# Fitting a helical minibinder to a RelE/ParE toxin

This site asks a binder to cover nonpolar side chains that lie among charged ones. Alanines, a valine, isoleucines and a leucine share a mostly helical surface with glutamates, an aspartate and an arginine. Shielding nonpolar groups from water is generally favorable, while burying a charge without a partner is costly.

The target is a type II toxin-antitoxin system RelE/ParE family toxin from Burkholderiales, possibly one domain of it. The 78-residue minibinder meets it with helix 2, helix 3 and the loop that follows. All structures and binding outcomes here are computed predictions, not measurements.

Target sequence: MRLAITPLAEQDLESIADYIAQDNPARAVTFIHDLRGQCERLVLNPPGYRLRPELGDDIRSCAYGRYVIFFVATPDEVIVIRILHGARDLPAVFHADEP

Starting binder: SPAADVARLRQAARTLGFQGLFEWFMDFTREYFRQSAEAPAAGASPEEAARRRRDYAALFRLFVRLHMDMPRDSERNQ

Co-folded model of the target and the binder:
């Protein structure tokens, strides 16, 4: 099973990492690396993660610190769709195109 | 200089693997902010400090993009 990350999720990650790096650059570098490790762990047991039907069909979530990783799983791959701060209004933010 | 730092980062990404690029950029980051700590002690202006932080932010964004594109999913990213 493969791991893929969408362009929008890459943008989410970049924005979060920039935010962390403003205060703690070394932590931001570690955060990026460790978050990729967690995304890889998703492929080990995708059904073990909570379904979020209010956000869309087959969307699952994984808490990661103050953030939530949103993904879907097919027989062939895990696709990370969004990575969002857990305090945000998720239904509105999840579907927005960020500039 | 910022251009030299960009060139070094791009070269590191071409020659190192996924773990190697992470380790390289962590070392770069530690040294970059060691130098910044010395500059404030030497009386560097607030404007220079802000410029160094903006320069680092640009390098960090480039690192994130290069690290995300590393060949774990290269066929899917092409």
């Amino acid at each position: 099973m493969r791991l893929a990350i969408t362009p929008l999720a890459e943008q989410d990650l970049e924005s979060i990492a920039d935010y962390i790096a403003q205060d703690n650059p070394a932590r931001a570098v570690t955060f990026i690396h460790d978050l990729r490790g967690q995304c890889e762990r998703l492929v080990l047991n995708p059904p073990g993660y909570r379904l979020r039907p209010e956000l869309g069909d087959d969307i699952r979530s994984c808490a990661y610190g103050r953030y939530v990783i949103f993904f879907v799983a097919t027989p062939d791959e895990v696709i990370v769709i969004r990575i969002l701060h857990g305090a945000r209004d998720l239904p509105a933010v999840f579907h927005a195109d960020e500039p | 200089s910022p251009a030299a730092d960009v060139a070094r980062l791009r070269q590191a990404a071409r020659t190192l693997g996924f773990q190697g690029l992470f380790e390289w950029f962590m070392d770069f980051t530690r040294e970059y902010f060691r130098q910044s700590a010395e500059a404030p002690a030497a009386g560097a202006s607030p404007e220079e400090a802000a410029r160094r932080r903006r320069d680092y932010a640009a390098l960090f964004r480039l690192f994130v993009r290069l690290h995300m594109d590393m060949p774990r999913d290269s066929e899917r990213n092409q």

Each variant is made from, and compared with, the best design so far, called the baseline. Target residues are marked as such, and all others belong to the binder.

## The helical face and adjoining loop

Is F60K+V64Y worth synthesizing if the goal is tighter predicted binding? Both positions are on helix 3, where F60 rests against target A17, A28 and V29, and V64 against target E14 and I32.

Result: No, it is predicted to bind far worse. The variant cannot be placed reliably on the target, so its contacts are unknown. A charge facing a nonpolar patch and a large ring in a valine's space are both plausible causes.

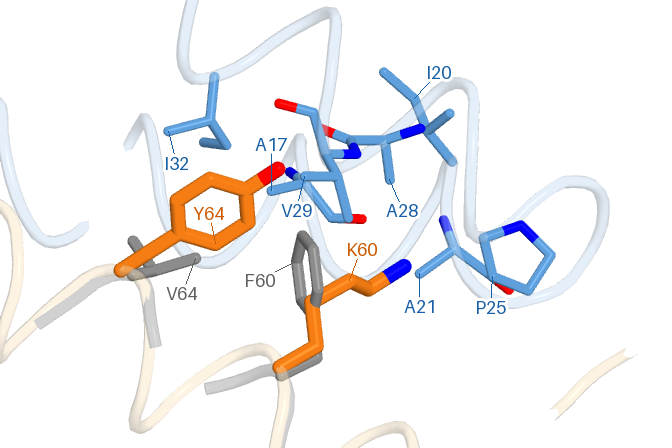
F60K+V64Y is laid onto the earlier design's pose, with old side chains gray, new ones orange and target residues, including A17, A28, V29 and I32, blue. These views use one predicted model apiece and draw its polar contacts as dashes; the text counts only contacts that most of the models share.

Is M26I+F33Y expected to keep, gain or lose binding? On helix 2, M26 touches target A26, V29 and T30, and F33 lies against target P25.

Result: It is expected to lose binding. Y33 still meets target P25, but I26 reaches only target A26 and V29. The shorter, branched isoleucine may cover this surface less well, though the tyrosine hydroxyl could also contribute.

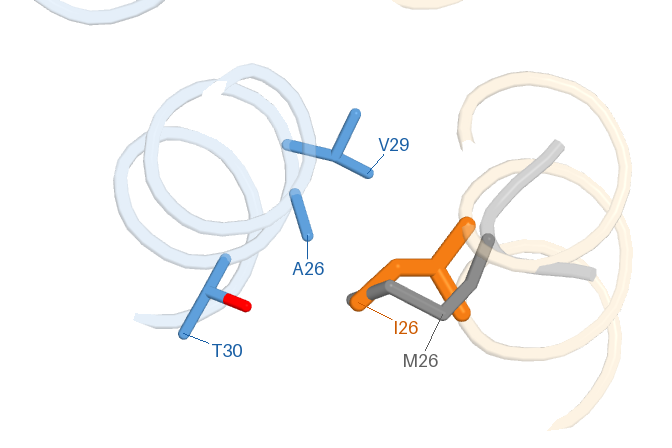
M26I is shown with target A26, V29 and T30.

Does D73E leave predicted binding intact? D73 sits in the loop after helix 3 and has no lasting contact with the target.

Result: Yes, predicted binding is essentially untouched. E73 also finds no steady partner, and M68 loses its packing against target R36 at no apparent cost. Keeping the same charge outside the interface probably changes little.

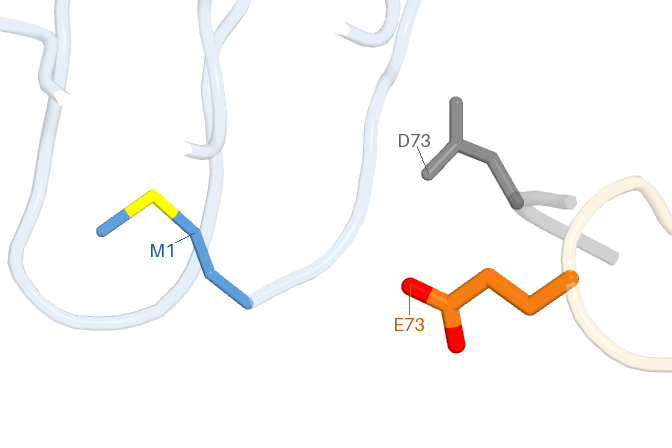
D73E is shown with target M1, the old binder laid onto the new pose.

Would Y56D+M68Y be worth making for tighter computed binding? Y56 covers target P25, while M68, farther along helix 3, nestles among target I5, L13 and R36.

Result: No, computed binding is far worse, and no dependable bound arrangement emerges. Aspartate is probably a poor replacement for a ring lying against proline, and a rigid tyrosine may not fit where methionine does. Either mutation could be responsible.

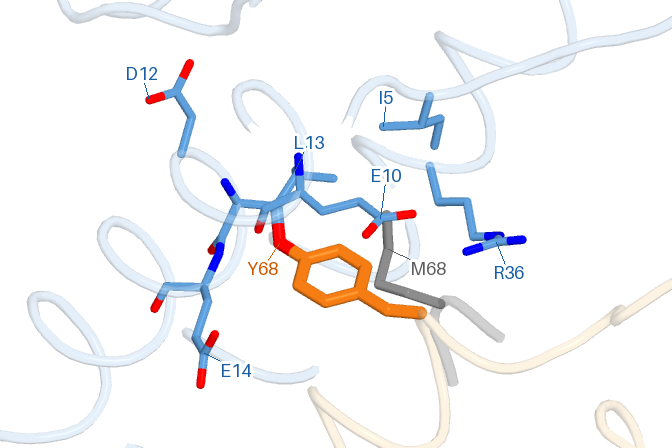
M68Y is shown with target residues including I5, L13 and R36.

Is R61S+V64A predicted to keep, gain or lose binding? R61 lies along target E14 and D18, forming a salt bridge with the latter, and V64 touches target E14 and I32.

Result: It is predicted to lose binding. S61 only grazes target E14, A64 retains just target I32, and H67 now touches that isoleucine too. The missing salt bridge is a likely cost, but both mutations shrink side chains and their effects cannot be separated here.

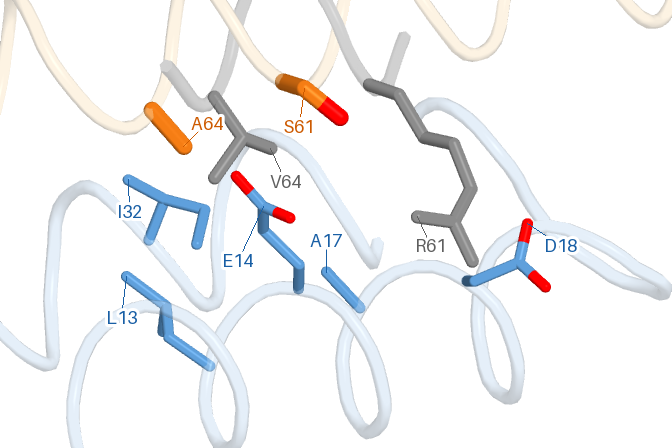
R61S+V64A is shown with target L13, E14, A17, D18 and I32.

## The charged side of the site

Does F18P leave modelled binding intact? F18, early in helix 2, leans on target H33 and R36.

Result: Yes, and it improves predicted binding, so F18P is carried into the baseline. P18 touches only target R36. Elsewhere, R53 gains a hydrogen bond to the backbone of target A21, V64 reaches target L13, and H67 settles against target R36. Removing the bulky ring may let helix 3 sit more closely.

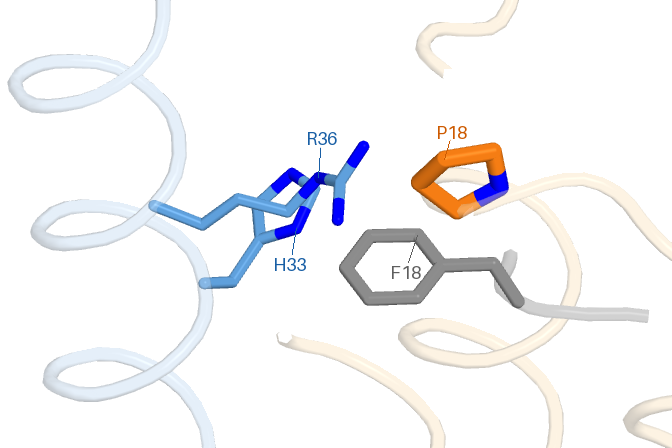
F18P is shown with target H33 and R36.

Judged by predicted affinity, is F33L+D69R worth synthesizing? F33 contacts target P25. D69, at the end of helix 3, only brushes target I5 and R36, and in the starting design it lies near the like-charged target E10.

Result: Yes, it is predicted to bind better, and both mutations join the baseline. R69 forms a salt bridge with target E10 and L33 stays against target P25, although R53 loses its hydrogen bond to target A21. The charge reversal is an appealing explanation, but leucine may share the credit.

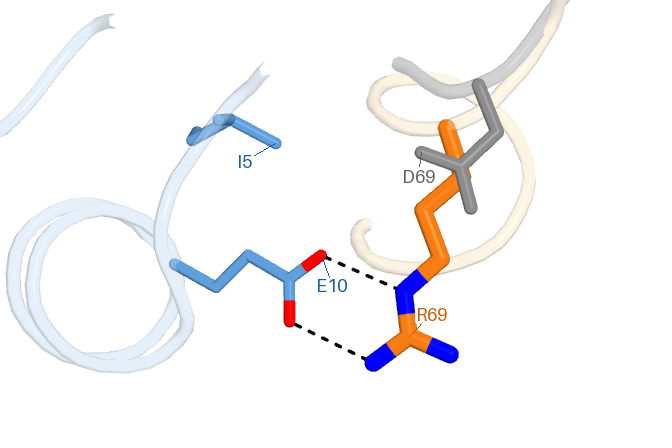
D69R is shown with target I5 and E10.

Is R72D+E75V expected to keep, gain or lose binding? In the loop, R72 hydrogen-bonds to the backbone of target M1 and rests on target E40. E75 skims target M1, R2 and L3.

Result: It is expected to keep about the same binding, and the baseline stands. D72 still touches target E40 despite their like charges, V75 has no steady contact, and F60 picks up target A21. Water around the loop may soften the repulsion.

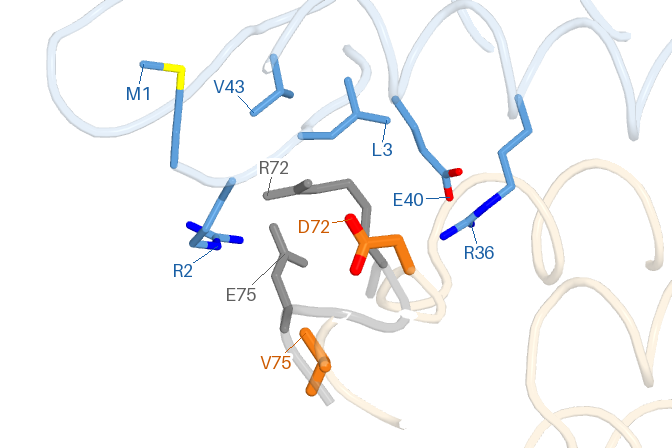
R72D+E75V is shown with target residues including M1, R2, L3 and E40.

## The surface around target I32 and R36

Does F63V+M68L leave computed binding intact? On helix 3, F63 covers target V29 and I32, and M68 contacts target I5, L13 and R36.

Result: No, it severely impairs predicted binding. V63 has no steady hold on the target, L68 touches target E10 and L13, and T29 loses target V29. Both replacements remain nonpolar, so their shorter reach is the likely problem, though neither is tested alone.

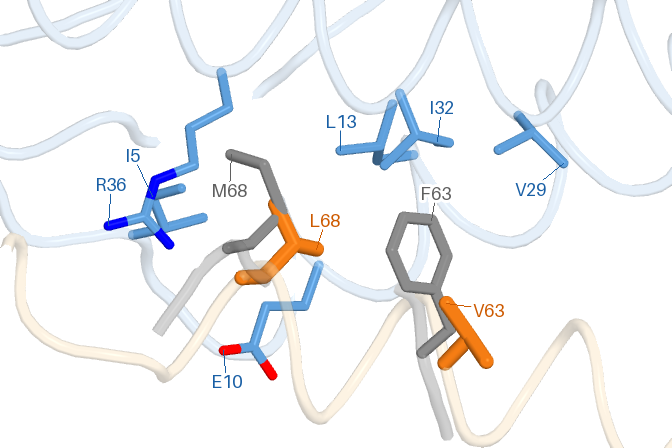
F63V+M68L is shown with target I5, E10, L13, V29, I32 and R36.

If tighter predicted binding is the goal, is P18S worth making? P18 rests against target R36.

Result: Probably not, since computed binding looks unchanged. S18 makes only glancing contact with target H33 and R36. This suggests that the earlier gain comes from removing phenylalanine more than from anything special about proline.

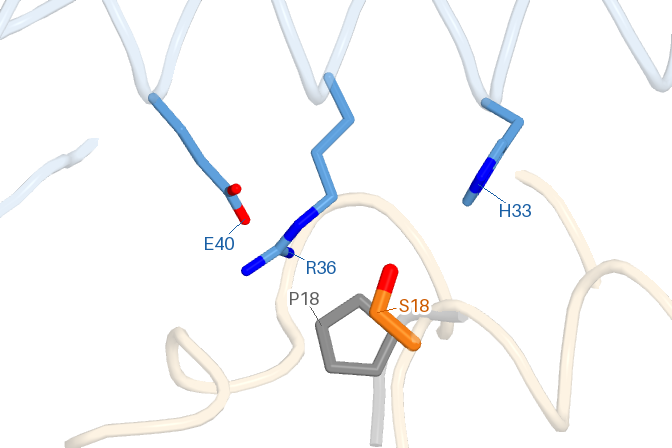
P18S is shown with target H33, R36 and E40.

Would P18Q+V64N be expected to keep, gain or lose binding? In the baseline, P18 meets target R36, and V64 meets target E14 and I32.

Result: It is predicted to keep it, and neither mutation is carried forward. Q18 retains target R36 and adds a hydrogen bond to target E40, while N64 touches only target I32. T29 gains target A26, and F60 gains target A21 and I32, but target R36 loses its packing with M68 and a backbone hydrogen bond with P71. These gains and losses may cancel.

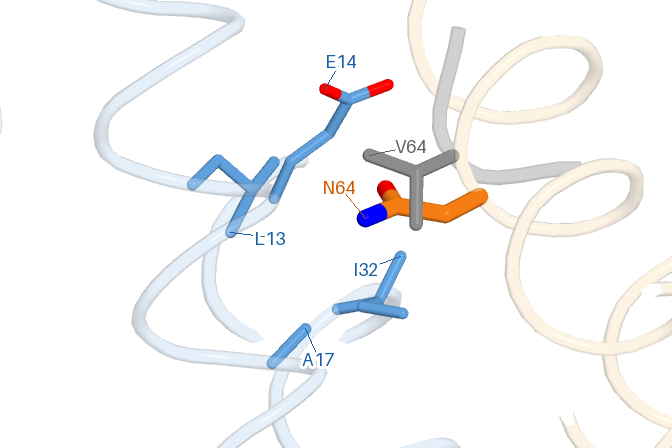
V64N is shown with target L13, E14, A17 and I32.

Does predicted binding stay intact with R65L+H67D? On helix 3, R65 forms a salt bridge with target E14. H67 lies against target H33 and R36, with a hydrogen bond to the first and a backbone hydrogen bond to the second.

Result: No, modelled binding is impaired. L65 merely brushes target E10, and D67 keeps the backbone bond but shifts its packing to target I32. P18 loses target R36 and R72 loses target M1. R61 takes over the salt bridge to target E14 and F60 gains target A21, apparently without making up the loss. Removing a positive charge and adding a negative one probably suits this acidic neighborhood poorly, and losing the ring may also matter.

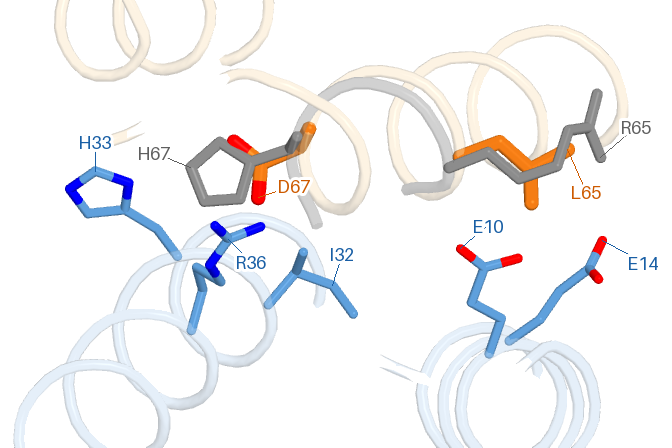
R65L+H67D is shown with target E10, E14, I32, H33 and R36.

## From the alanine patch to target H33

Is F60L+M70L worth synthesizing to tighten predicted binding? F60 spans target A17, A28 and V29, and M70, in the loop, makes a backbone hydrogen bond to target R36.

Result: Yes, better binding is predicted, and both mutations enter the baseline. L60 touches only target A17, and L70 keeps the backbone bond. M26 gains contact with target T30, as R61 does with target E14. A smaller nonpolar residue at position 60 might let its neighbors settle, but the contacts do not clearly explain the gain or assign it to one mutation.

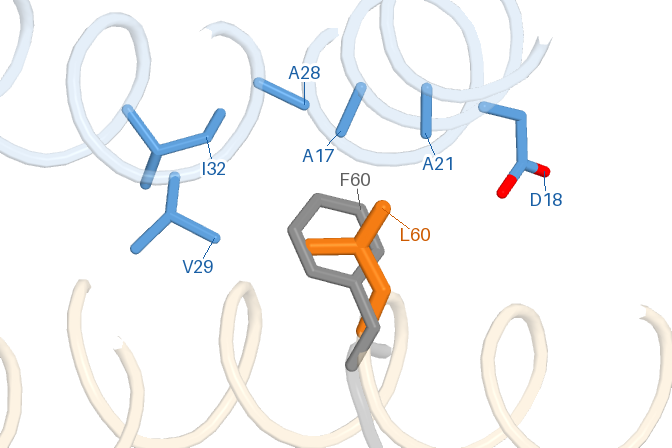
F60L is shown with target residues including A17, A28 and V29.

Is P40E+H67F expected to keep, gain or lose binding? P40, on helix 2, has no regular target partner. H67 packs against and hydrogen-bonds with target H33 and R36.

Result: It is expected to keep it, leaving the baseline as it is. The new glutamate makes no steady contact. F67 gives up the hydrogen bond to target H33, but covers target I32, H33 and R36 and retains the backbone bond. Taken with the H67D variant, this suggests that a ring matters more here than a side-chain hydrogen bond.

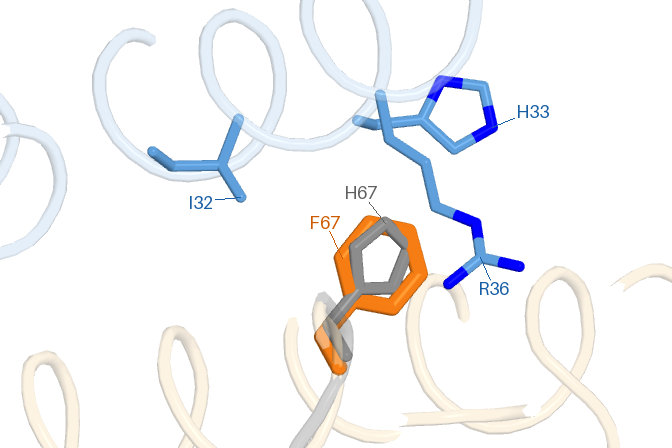
H67F is shown with target I32, H33 and R36.

Does Q19H leave modelled binding intact? Q19, on helix 2, hydrogen-bonds to target H33.

Result: Yes, computed binding is essentially the same. H19 preserves the hydrogen bond and adds packing against target H33. The extra contact seems to be worth little, and Q19 stays in the baseline.

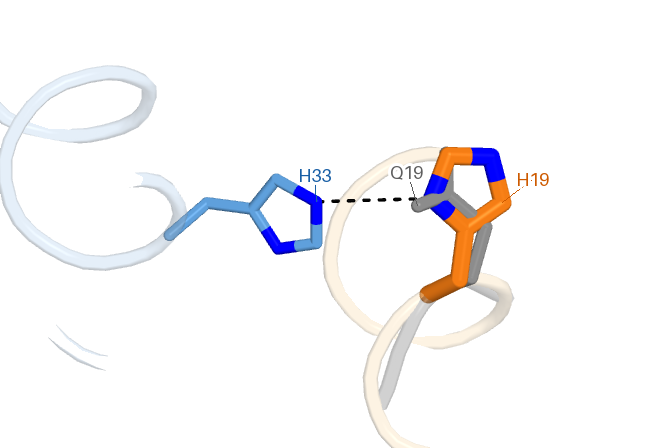
Q19H is shown with target H33.

Going by computed affinity, would P18T be worth making? The proline's only target partner is R36.

Result: Probably not, as predicted binding is about the same. T18 touches the same arginine. Proline, serine and threonine all fare alike, which supports the idea that this position is permissive once the aromatic ring is gone.

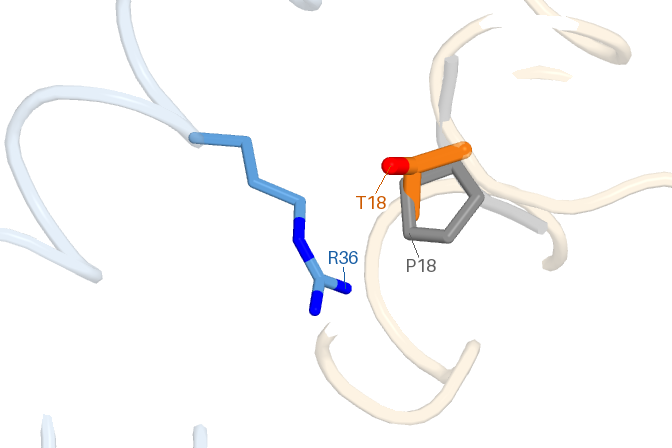
P18T is shown with target R36.

## The target L13 pocket and the helix 2 face

Is M68W expected to keep, gain or lose binding? M68 sits among target I5, L13 and R36 and makes a backbone hydrogen bond to the arginine.

Result: It is predicted to keep it, so the baseline retains methionine. W68 touches the same residues plus target L35 and C39, and its hydrogen bond is now to the backbone of target I32. R65 also gains target E10. The pocket appears to accept tryptophan, but the contacts do not explain why filling it further brings no gain.

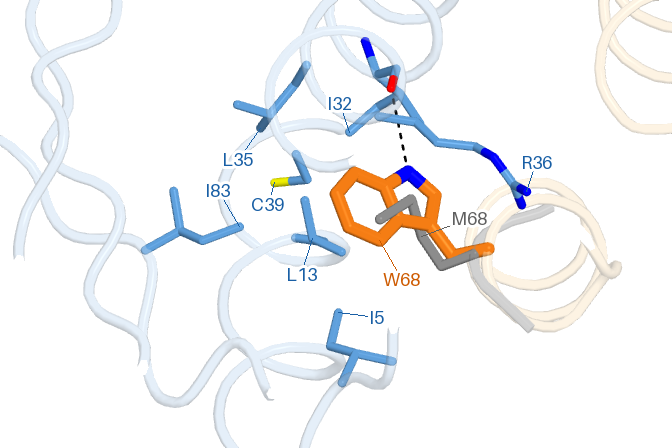
M68W is shown with target residues including I5, L13, I32, L35, R36 and C39.

Is predicted binding left intact by Q19T? The glutamine's contact is its hydrogen bond to target H33.

Result: Yes, modelled binding hardly moves, and the baseline is unchanged. The shorter T19 scarcely reaches target H33 and loses the bond. That bond probably contributes little, perhaps because water can replace it.

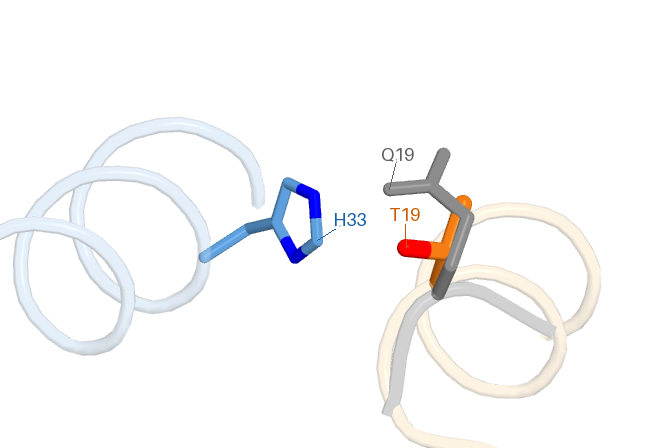
Q19T is shown with target H33.

Is T29F+M68W worth synthesizing for tighter predicted binding? T29, on helix 2, fits against target P25 and V29. M68 contacts target I5, L13 and R36, with a backbone hydrogen bond to the arginine.

Result: No, it is predicted to bind far worse. W68 sits much as it does in the single variant, but F29 makes no steady contact, M26 loses target A26, and F63 loses target I32. Because M68W alone is neutral on this baseline, T29F is the likely cause, at least in this pairing. Its ring may be too large for the space that threonine occupies.

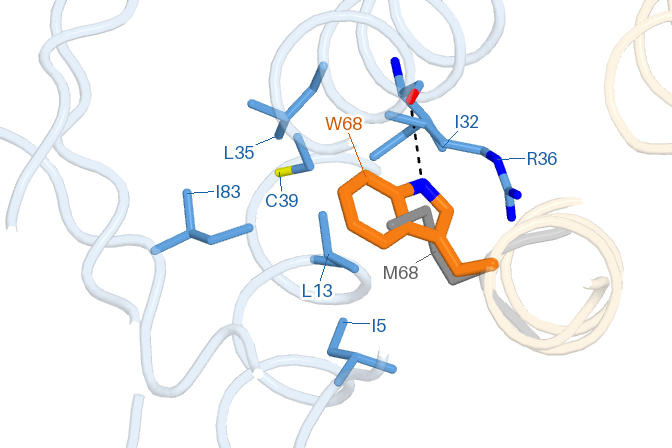
M68W is shown among target I5, L13, I32, L35, R36, C39 and I83.

## The whole interface

The best design overall carries F18P+F33L+F60L+D69R+M70L. It is predicted to bind far better than the starting binder, and its interface is modelled with confidence.

Final binder: SPAADVARLRQAARTLGPQGLFEWFMDFTREYLRQSAEAPAAGASPEEAARRRRDYAALLRLFVRLHMRLPRDSERNQ

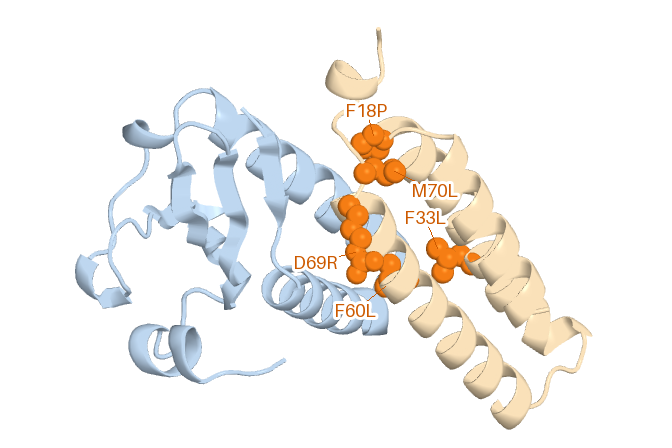
The final complex is shown with the target pale blue, the binder pale orange and the side chains that differ from the start as orange spheres.

The predictions favor a largely nonpolar center with side chains sized to fit. On helix 2, F22, F25 and M26 gather around target V29, while a compact T29 joins L33, and Y56 from helix 3, at target P25. Along helix 3, the favored arrangement has leucine at position 60, a ring at 63, a modest side chain at 64, histidine or phenylalanine at 67, and methionine or tryptophan at 68 to reach target I5 and L13.

Beside that center, the predictions favor positive charges facing the target's acids: R61, R65 and R69 pair with target D18, E14 and E10, respectively. Positions 67, 68 and 70 hold target R36 through backbone hydrogen bonds. Position 18 does well with proline, serine or threonine, and position 19 and loop positions 72, 73 and 75 tolerate the changes tried.

The predictions argue against phenylalanine at 18 or 29. They also disfavor variants that put a charge at 56, 60 or 67, shorten 26, 63 or 68, place tyrosine at 64 or 68, or remove the arginine at 61 or 65. Those warnings come from paired mutations, so each is less certain for any single position.